Q: The target is the small ribosomal subunit protein bS20 from Eubacteriales: MANIKSAKKRIKVIDKKTAQNRRIKENLKKILKDYNQTLASGDLEAAAEKRTLAEKALKKAASRHTISKQSANRKVSQITRKLNAAKAAE

The starting binder is a nanobody: QVQLVESGGGLVQAGGSLRLSCAASGRTFRIMSMAWFRQAPGKEREFVAAVGARGDTDYADSVKGRFTISRDNAKNTVFLQMNSLKPEDTAVYYCAATILPDYSTDEDDYDYWGQGTQVTVSS

Folding the sequences together gives this model.
């Protein structure tokens, strides 16, 4: 009886984490898409604000182990370099 | 916003040639690196060729010596000249771009994509 209850609790915890990870990944995808669209439009002030939002979302996803810390750091570097390239082209 | 529109695909016999074009809209073309990827039925999309903002190029081994990528900054257009075509070159060809001057061979590094153009090489 105790082992059955412990197994059911672990299964429920795994399902909750899987659902949370999917929501975090979907939100991150939306934030990154919006950043790239804003960057391409040439609105660099808005893009800078959205870069900050994307960095926060990437760091949150890494802290929740939805993505690796290495992947988050690489993506933060990429979005930062894209903004810097667009600014230099002004 | 960046829109990429591929053209120039079609049906060609083995040994023939095609020239693909990718017209880019928007203000950022000159700072973009651009690439072509292709996807054959039932296969994963694969790298074909890339050109950096400064004109440096790279090619997949399977197309070296047969395909040439180039860019025309005055026309905001990237080209893929495909010579000595083989049936295994049959695929949908996609143009891709990112606002970084250095190209990549990894499709995940590209943020803007065209709709694709079909290339069919008959034997």

How does it sit on the target?

A: All structures and binding changes here are computed predictions, not experimental observations. Numbering is sequential along each chain, with no antibody scheme.

The nanobody meets two mostly helical stretches of bS20. In CDR3, I99 packs against target L39, and L100 against target R81 and K82. Binder D109 and D111 form salt bridges with target R74 and K82 respectively, while binder Y112 lies against target N36 and A40. CDR1 residues R30 and I31 reach target A89, and framework V2 touches target A40.

Q: True or false: with Y112T, the nanobody no longer binds as well as the starting design, our first reference.

A: True, it is predicted to bind less well. The tyrosine rests on target N36 and A40 and hydrogen-bonds to the N36 backbone. Threonine is probably too short to do the same, and the variant cannot be placed reliably. The reference stays.

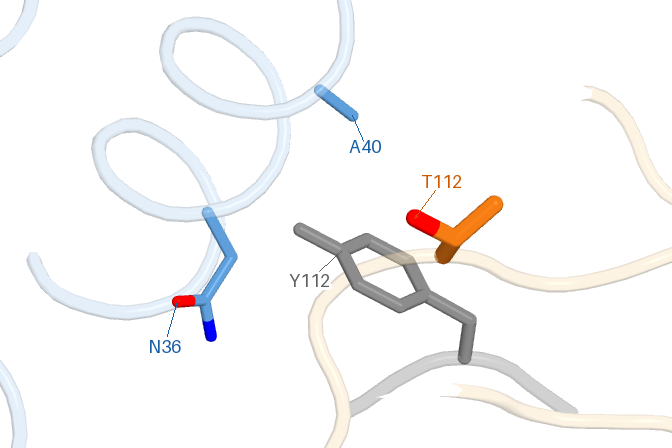
Y112T beside target N36 and A40, with the old side chain gray, the new one orange and target residues blue. Here and below, any dashes link polar atoms that lie close in one sampled model; some don't hold up in repeat predictions, and the text doesn't count them.

Q: What happens to binding in the T28F/I99V variant?

A: It is predicted to rise sharply, making this the new reference. In CDR1, T28 only grazes target A40, whereas phenylalanine covers target A40, G42, A86 and A89. These small residues plausibly leave a shallow nonpolar surface for the ring. Binder V99 keeps the contact with target L39.

Nearby, binder R27 gains contact with target G42 and binder I31 with target A85, while binder R30 loses its hydrogen bond to the target A89 backbone. The step does not separate the contributions of the two mutations.

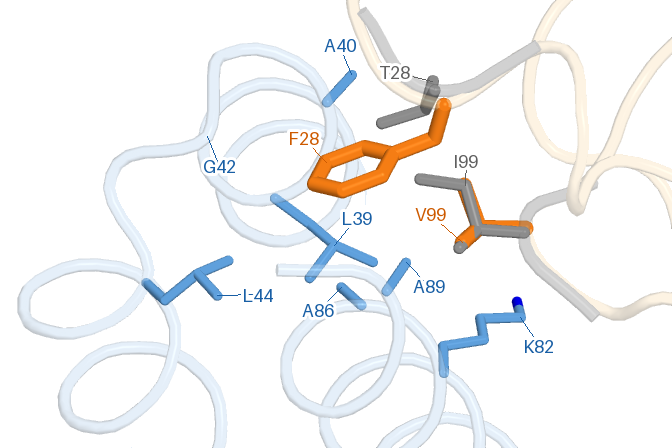
T28F/I99V among target residues including L39, A40, G42, A86 and A89.

Q: Is L100Q tolerated without loss of affinity?

A: No, much of the predicted affinity is lost, so leucine stays. It lies against target R81 and K82, whose charged tips sit on long hydrocarbon stems. Polar glutamine may suit those stems poorly, though there is no dependable structure to confirm it.

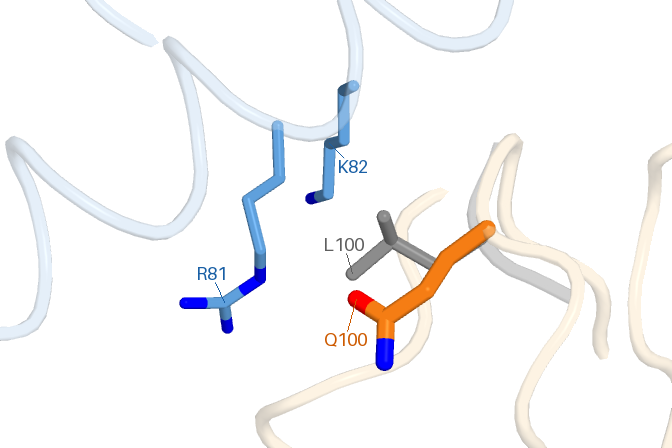
L100Q beside target R81 and K82.

Q: Is the binder improved by F28S/L100F?

A: It appears not; modelled binding worsens greatly, with no clear placement on the target. Serine removes the ring spanning target A40 to A89 across the two stretches, and phenylalanine may fit awkwardly against target R81 and K82. Either could be responsible, and neither is kept.

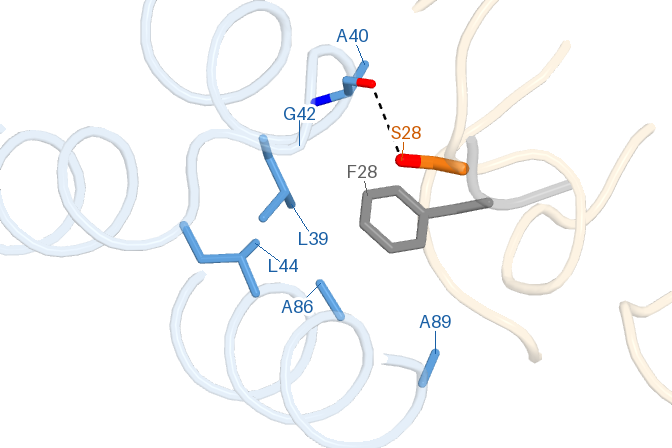
F28S with target L39, A40, G42, L44, A86 and A89.

Q: How would binding shift if the binder took on L100D/D109W?

A: It is predicted to weaken greatly, so the reference holds. Binder D100 trades leucine's packing for a salt bridge with target R81. Binder W109 only brushes target Q78 and K82, giving up aspartate's salt bridge to target R74 and hydrogen bond to Q78.

Elsewhere, binder Q1 meets target Q37, binder T98 hydrogen-bonds to target K82, and binder D102 pairs with target R81. These additions apparently cannot repay the losses.

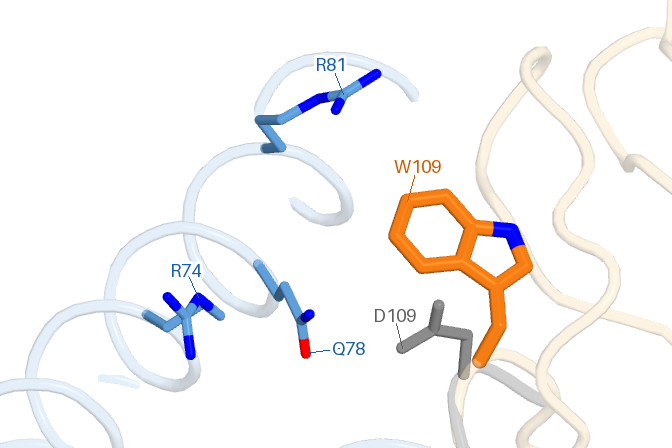
D109W beside target R74, Q78 and R81.

Q: Good or bad for binding: R27L?

A: Neither, as predicted binding is about the same. The CDR1 arginine rests against target G42, while leucine skims target A40, S41 and G42. That contact seems to contribute little, and the reference keeps R27.

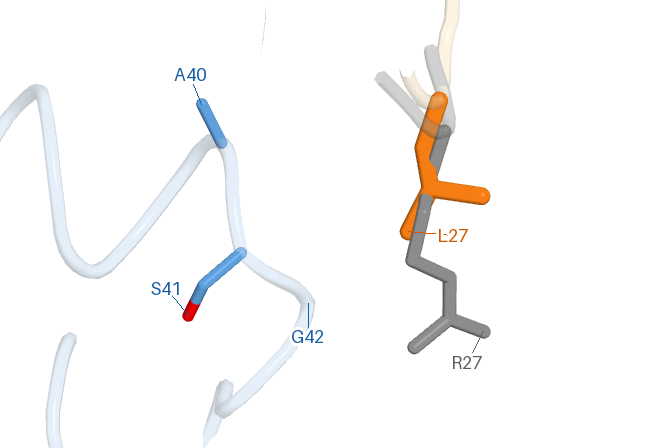
R27L beside target A40, S41 and G42.

Q: True or false: with T98R, the nanobody no longer binds as well as the reference.

A: False; it is predicted to bind better, and T98R joins the reference. Its own contacts do not explain why: threonine hardly reaches target K82, and arginine hardly reaches target Q78. However, binder D102 gains a salt bridge with target R81, and the backbone of binder D108 hydrogen-bonds to target K75. The arginine may act indirectly, by changing how CDR3 sits.

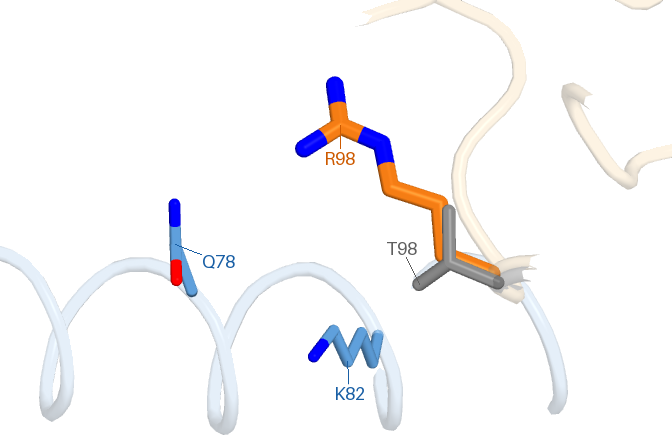
T98R beside target Q78 and K82.

Q: What happens to binding with R30K/L100M?

A: It is expected to go down, so both are dropped. Neither residue at binder position 30 holds a steady target contact, and methionine lies against target R81 and K82 as leucine does. The contacts leave this loss unexplained.

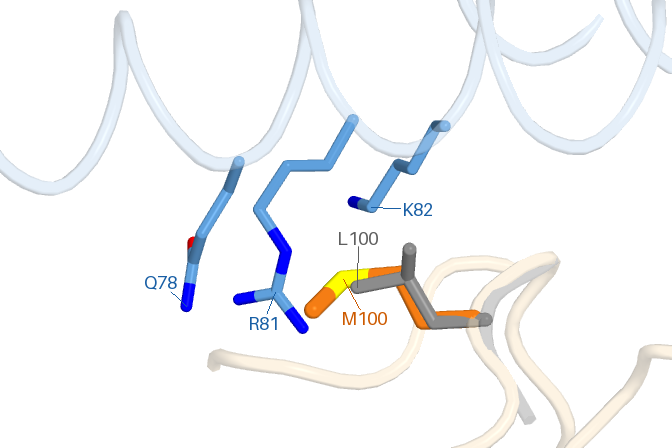
L100M beside target Q78, R81 and K82.

Q: Is F28I/D102E tolerated without loss of affinity?

A: No, computed affinity falls steeply, and the reference stands. Isoleucine is nonpolar but lacks the flat ring that covers the target's alanine-rich patch. Glutamate keeps the charge that pairs with target R81 but carries it farther out. Shape or reach may matter, although the variant's placement is too uncertain to tell.

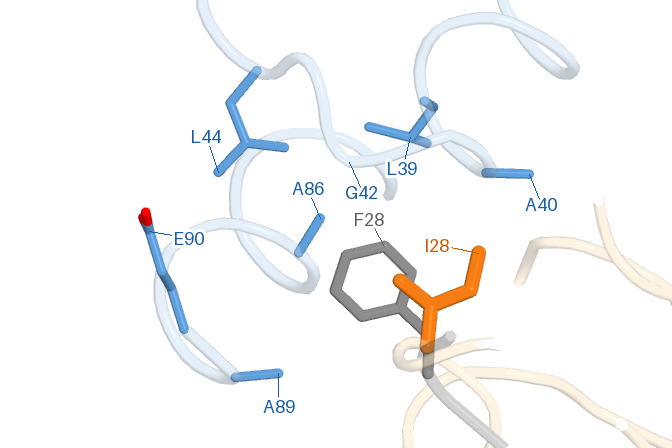
F28I among target residues including A40, G42, A86 and A89.

Q: Does L100V/D109H improve the binder?

A: It appears not; predicted binding is far weaker, with no trustworthy bound arrangement. Valine shortens the side chain facing target R81 and K82, and histidine removes the negative charge facing target R74. Both could hurt, and neither is carried forward.

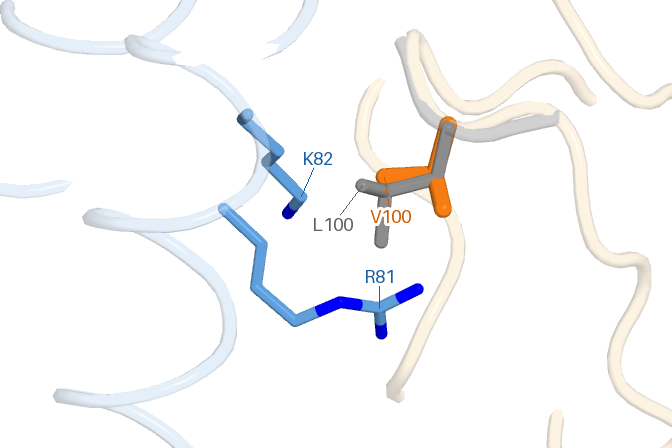
L100V laid onto the earlier design's pose, beside target R81 and K82.

Q: How would binding shift with F28E/D111T?

A: It would be expected to weaken greatly, so the reference is unchanged. Glutamate brings a charge to the target's nonpolar patch. Threonine replaces an aspartate that forms a salt bridge with target K82 and both packs against and hydrogen-bonds to target N36. The complex is not modelled reliably, and the blame cannot be divided.

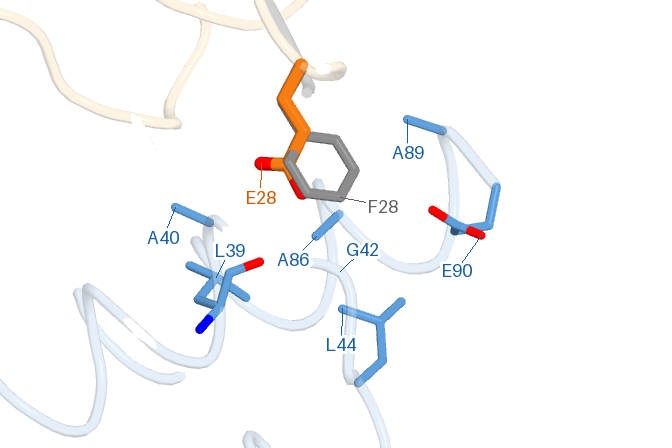
F28E laid onto the earlier design's pose, near target A40, G42, A86, A89 and E90.

Q: Good or bad for binding: D109W alone?

A: Bad, by a wide predicted margin, and it is not kept. No convincing pose emerges, but tryptophan cannot replace the salt bridge to target R74 and probably disrupts the hydrogen bond to target Q78. This mutation is damaging even without L100D.

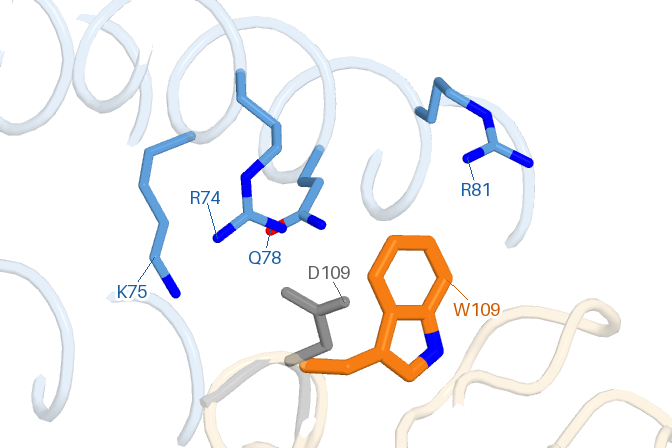
D109W laid onto the earlier design's pose, beside target R74, K75, Q78 and R81.

Q: True or false: with D109Y, binding falls short of the reference.

A: True, far short in the prediction, and its position on the target is uncertain. Tyrosine can hydrogen-bond, but it is bulky and uncharged. The site by target R74 and Q78 seems to prefer a compact acid, so aspartate stays.

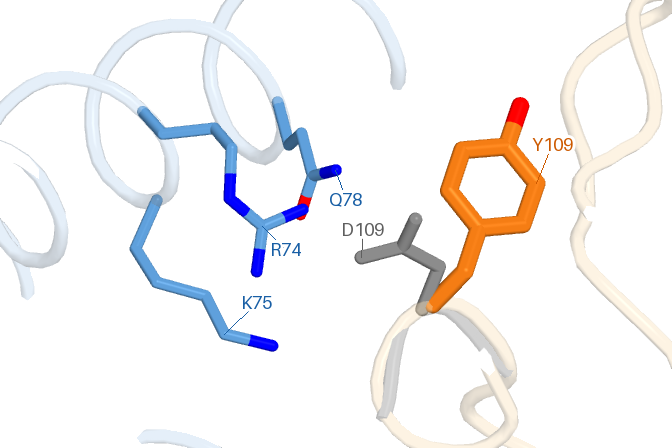
D109Y laid onto the earlier design's pose, beside target R74, K75 and Q78.

Q: What happens to binding with F28S alone?

A: Predicted binding drops sharply, leaving no well-defined complex, so phenylalanine stays. Small, polar serine presumably cannot cover target A40, G42, A86 and A89. This step isolates position 28 and shows that the reference depends on it.

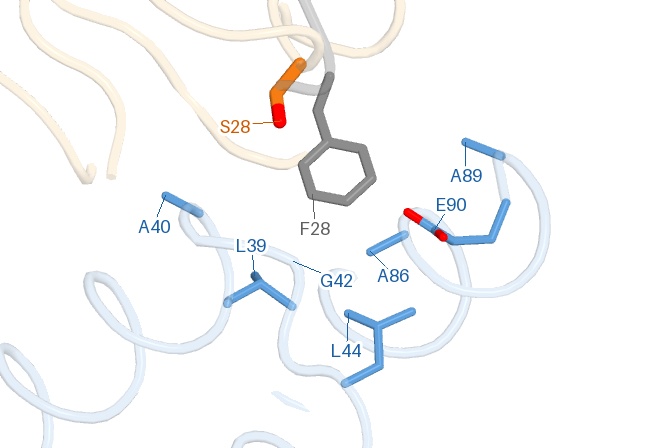
F28S laid onto the earlier design's pose, near target A40, G42, A86 and A89.

Q: Is F28S/I31L tolerated without loss of affinity?

A: No, the computed loss is large, and neither mutation is kept. Binder I31 normally rests against target A85 and A89, next to the ring. Leucine there does not rescue F28S, and its own effect is unclear, since the variant has no reliable pose and serine alone is already costly.

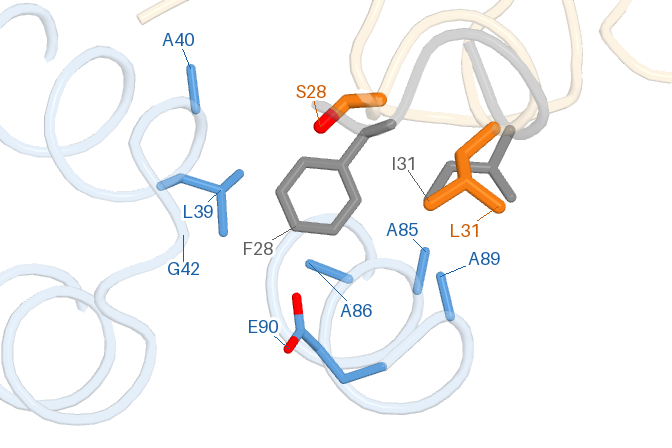
F28S/I31L laid onto the earlier design's pose, near target A40, G42, A85, A86 and A89.

Q: Is the binder improved by V99F?

A: It appears not; predicted binding hardly changes, so valine stays. Phenylalanine keeps the contact with target L39 and adds target K82 and A86. However, binder R98 comes close to the like-charged target R81, binder R27 loses its packing with target G42 and a salt bridge to target E90, and binder D108 loses its backbone hydrogen bond to target K75. The gains and losses may cancel.

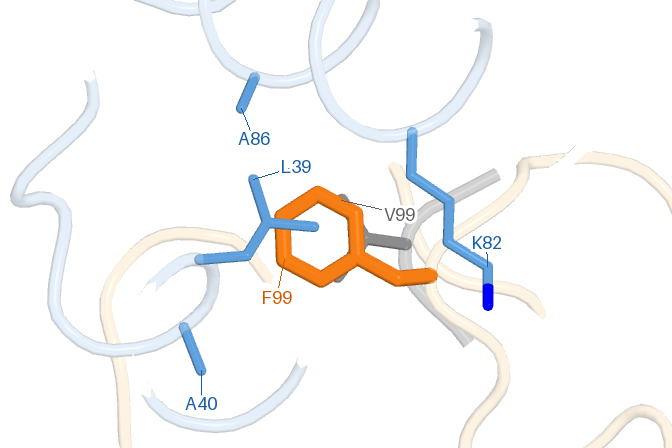
V99F beside target L39, A40, K82 and A86.

Q: Which design comes out best overall?

A: T28F/I99V/T98R, which has a confidently modelled interface and is predicted to bind far better than the start: QVQLVESGGGLVQAGGSLRLSCAASGRFFRIMSMAWFRQAPGKEREFVAAVGARGDTDYADSVKGRFTISRDNAKNTVFLQMNSLKPEDTAVYYCAARVLPDYSTDEDDYDYWGQGTQVTVSS

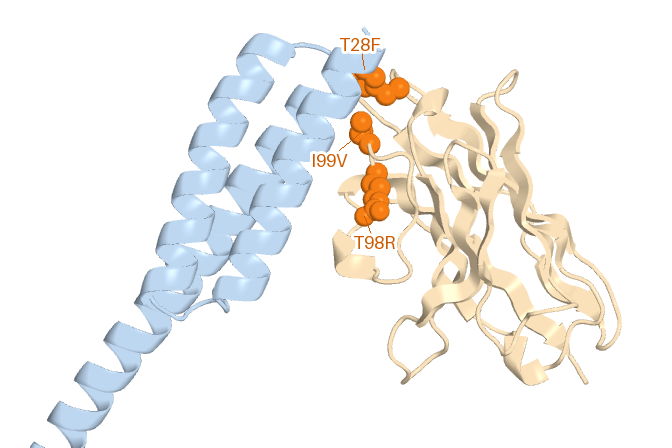
The whole final complex, with the target pale blue, the binder pale orange and side chains that differ from the start as orange spheres.

Q: What does this target want from a binder?

A: The predictions favor phenylalanine at binder position 28, over target A40, G42, A86 and A89, and leucine at 100, against target R81 and K82. They also favor aspartate at 109, facing target R74 and Q78, and tyrosine at 112, by target N36 and A40.

Binder D102 and D111 complement the positive charges of target R81 and K82, though neither is mutated alone. Arginine at binder position 98 helps, perhaps indirectly, while position 99 accepts either valine or phenylalanine and position 27 tolerates leucine.

The predictions argue against small polar residues at 28 or 112, polar replacements at 100, and bulky aromatics at 109. Extra contacts offer little when they come at the expense of existing packing and charge pairs.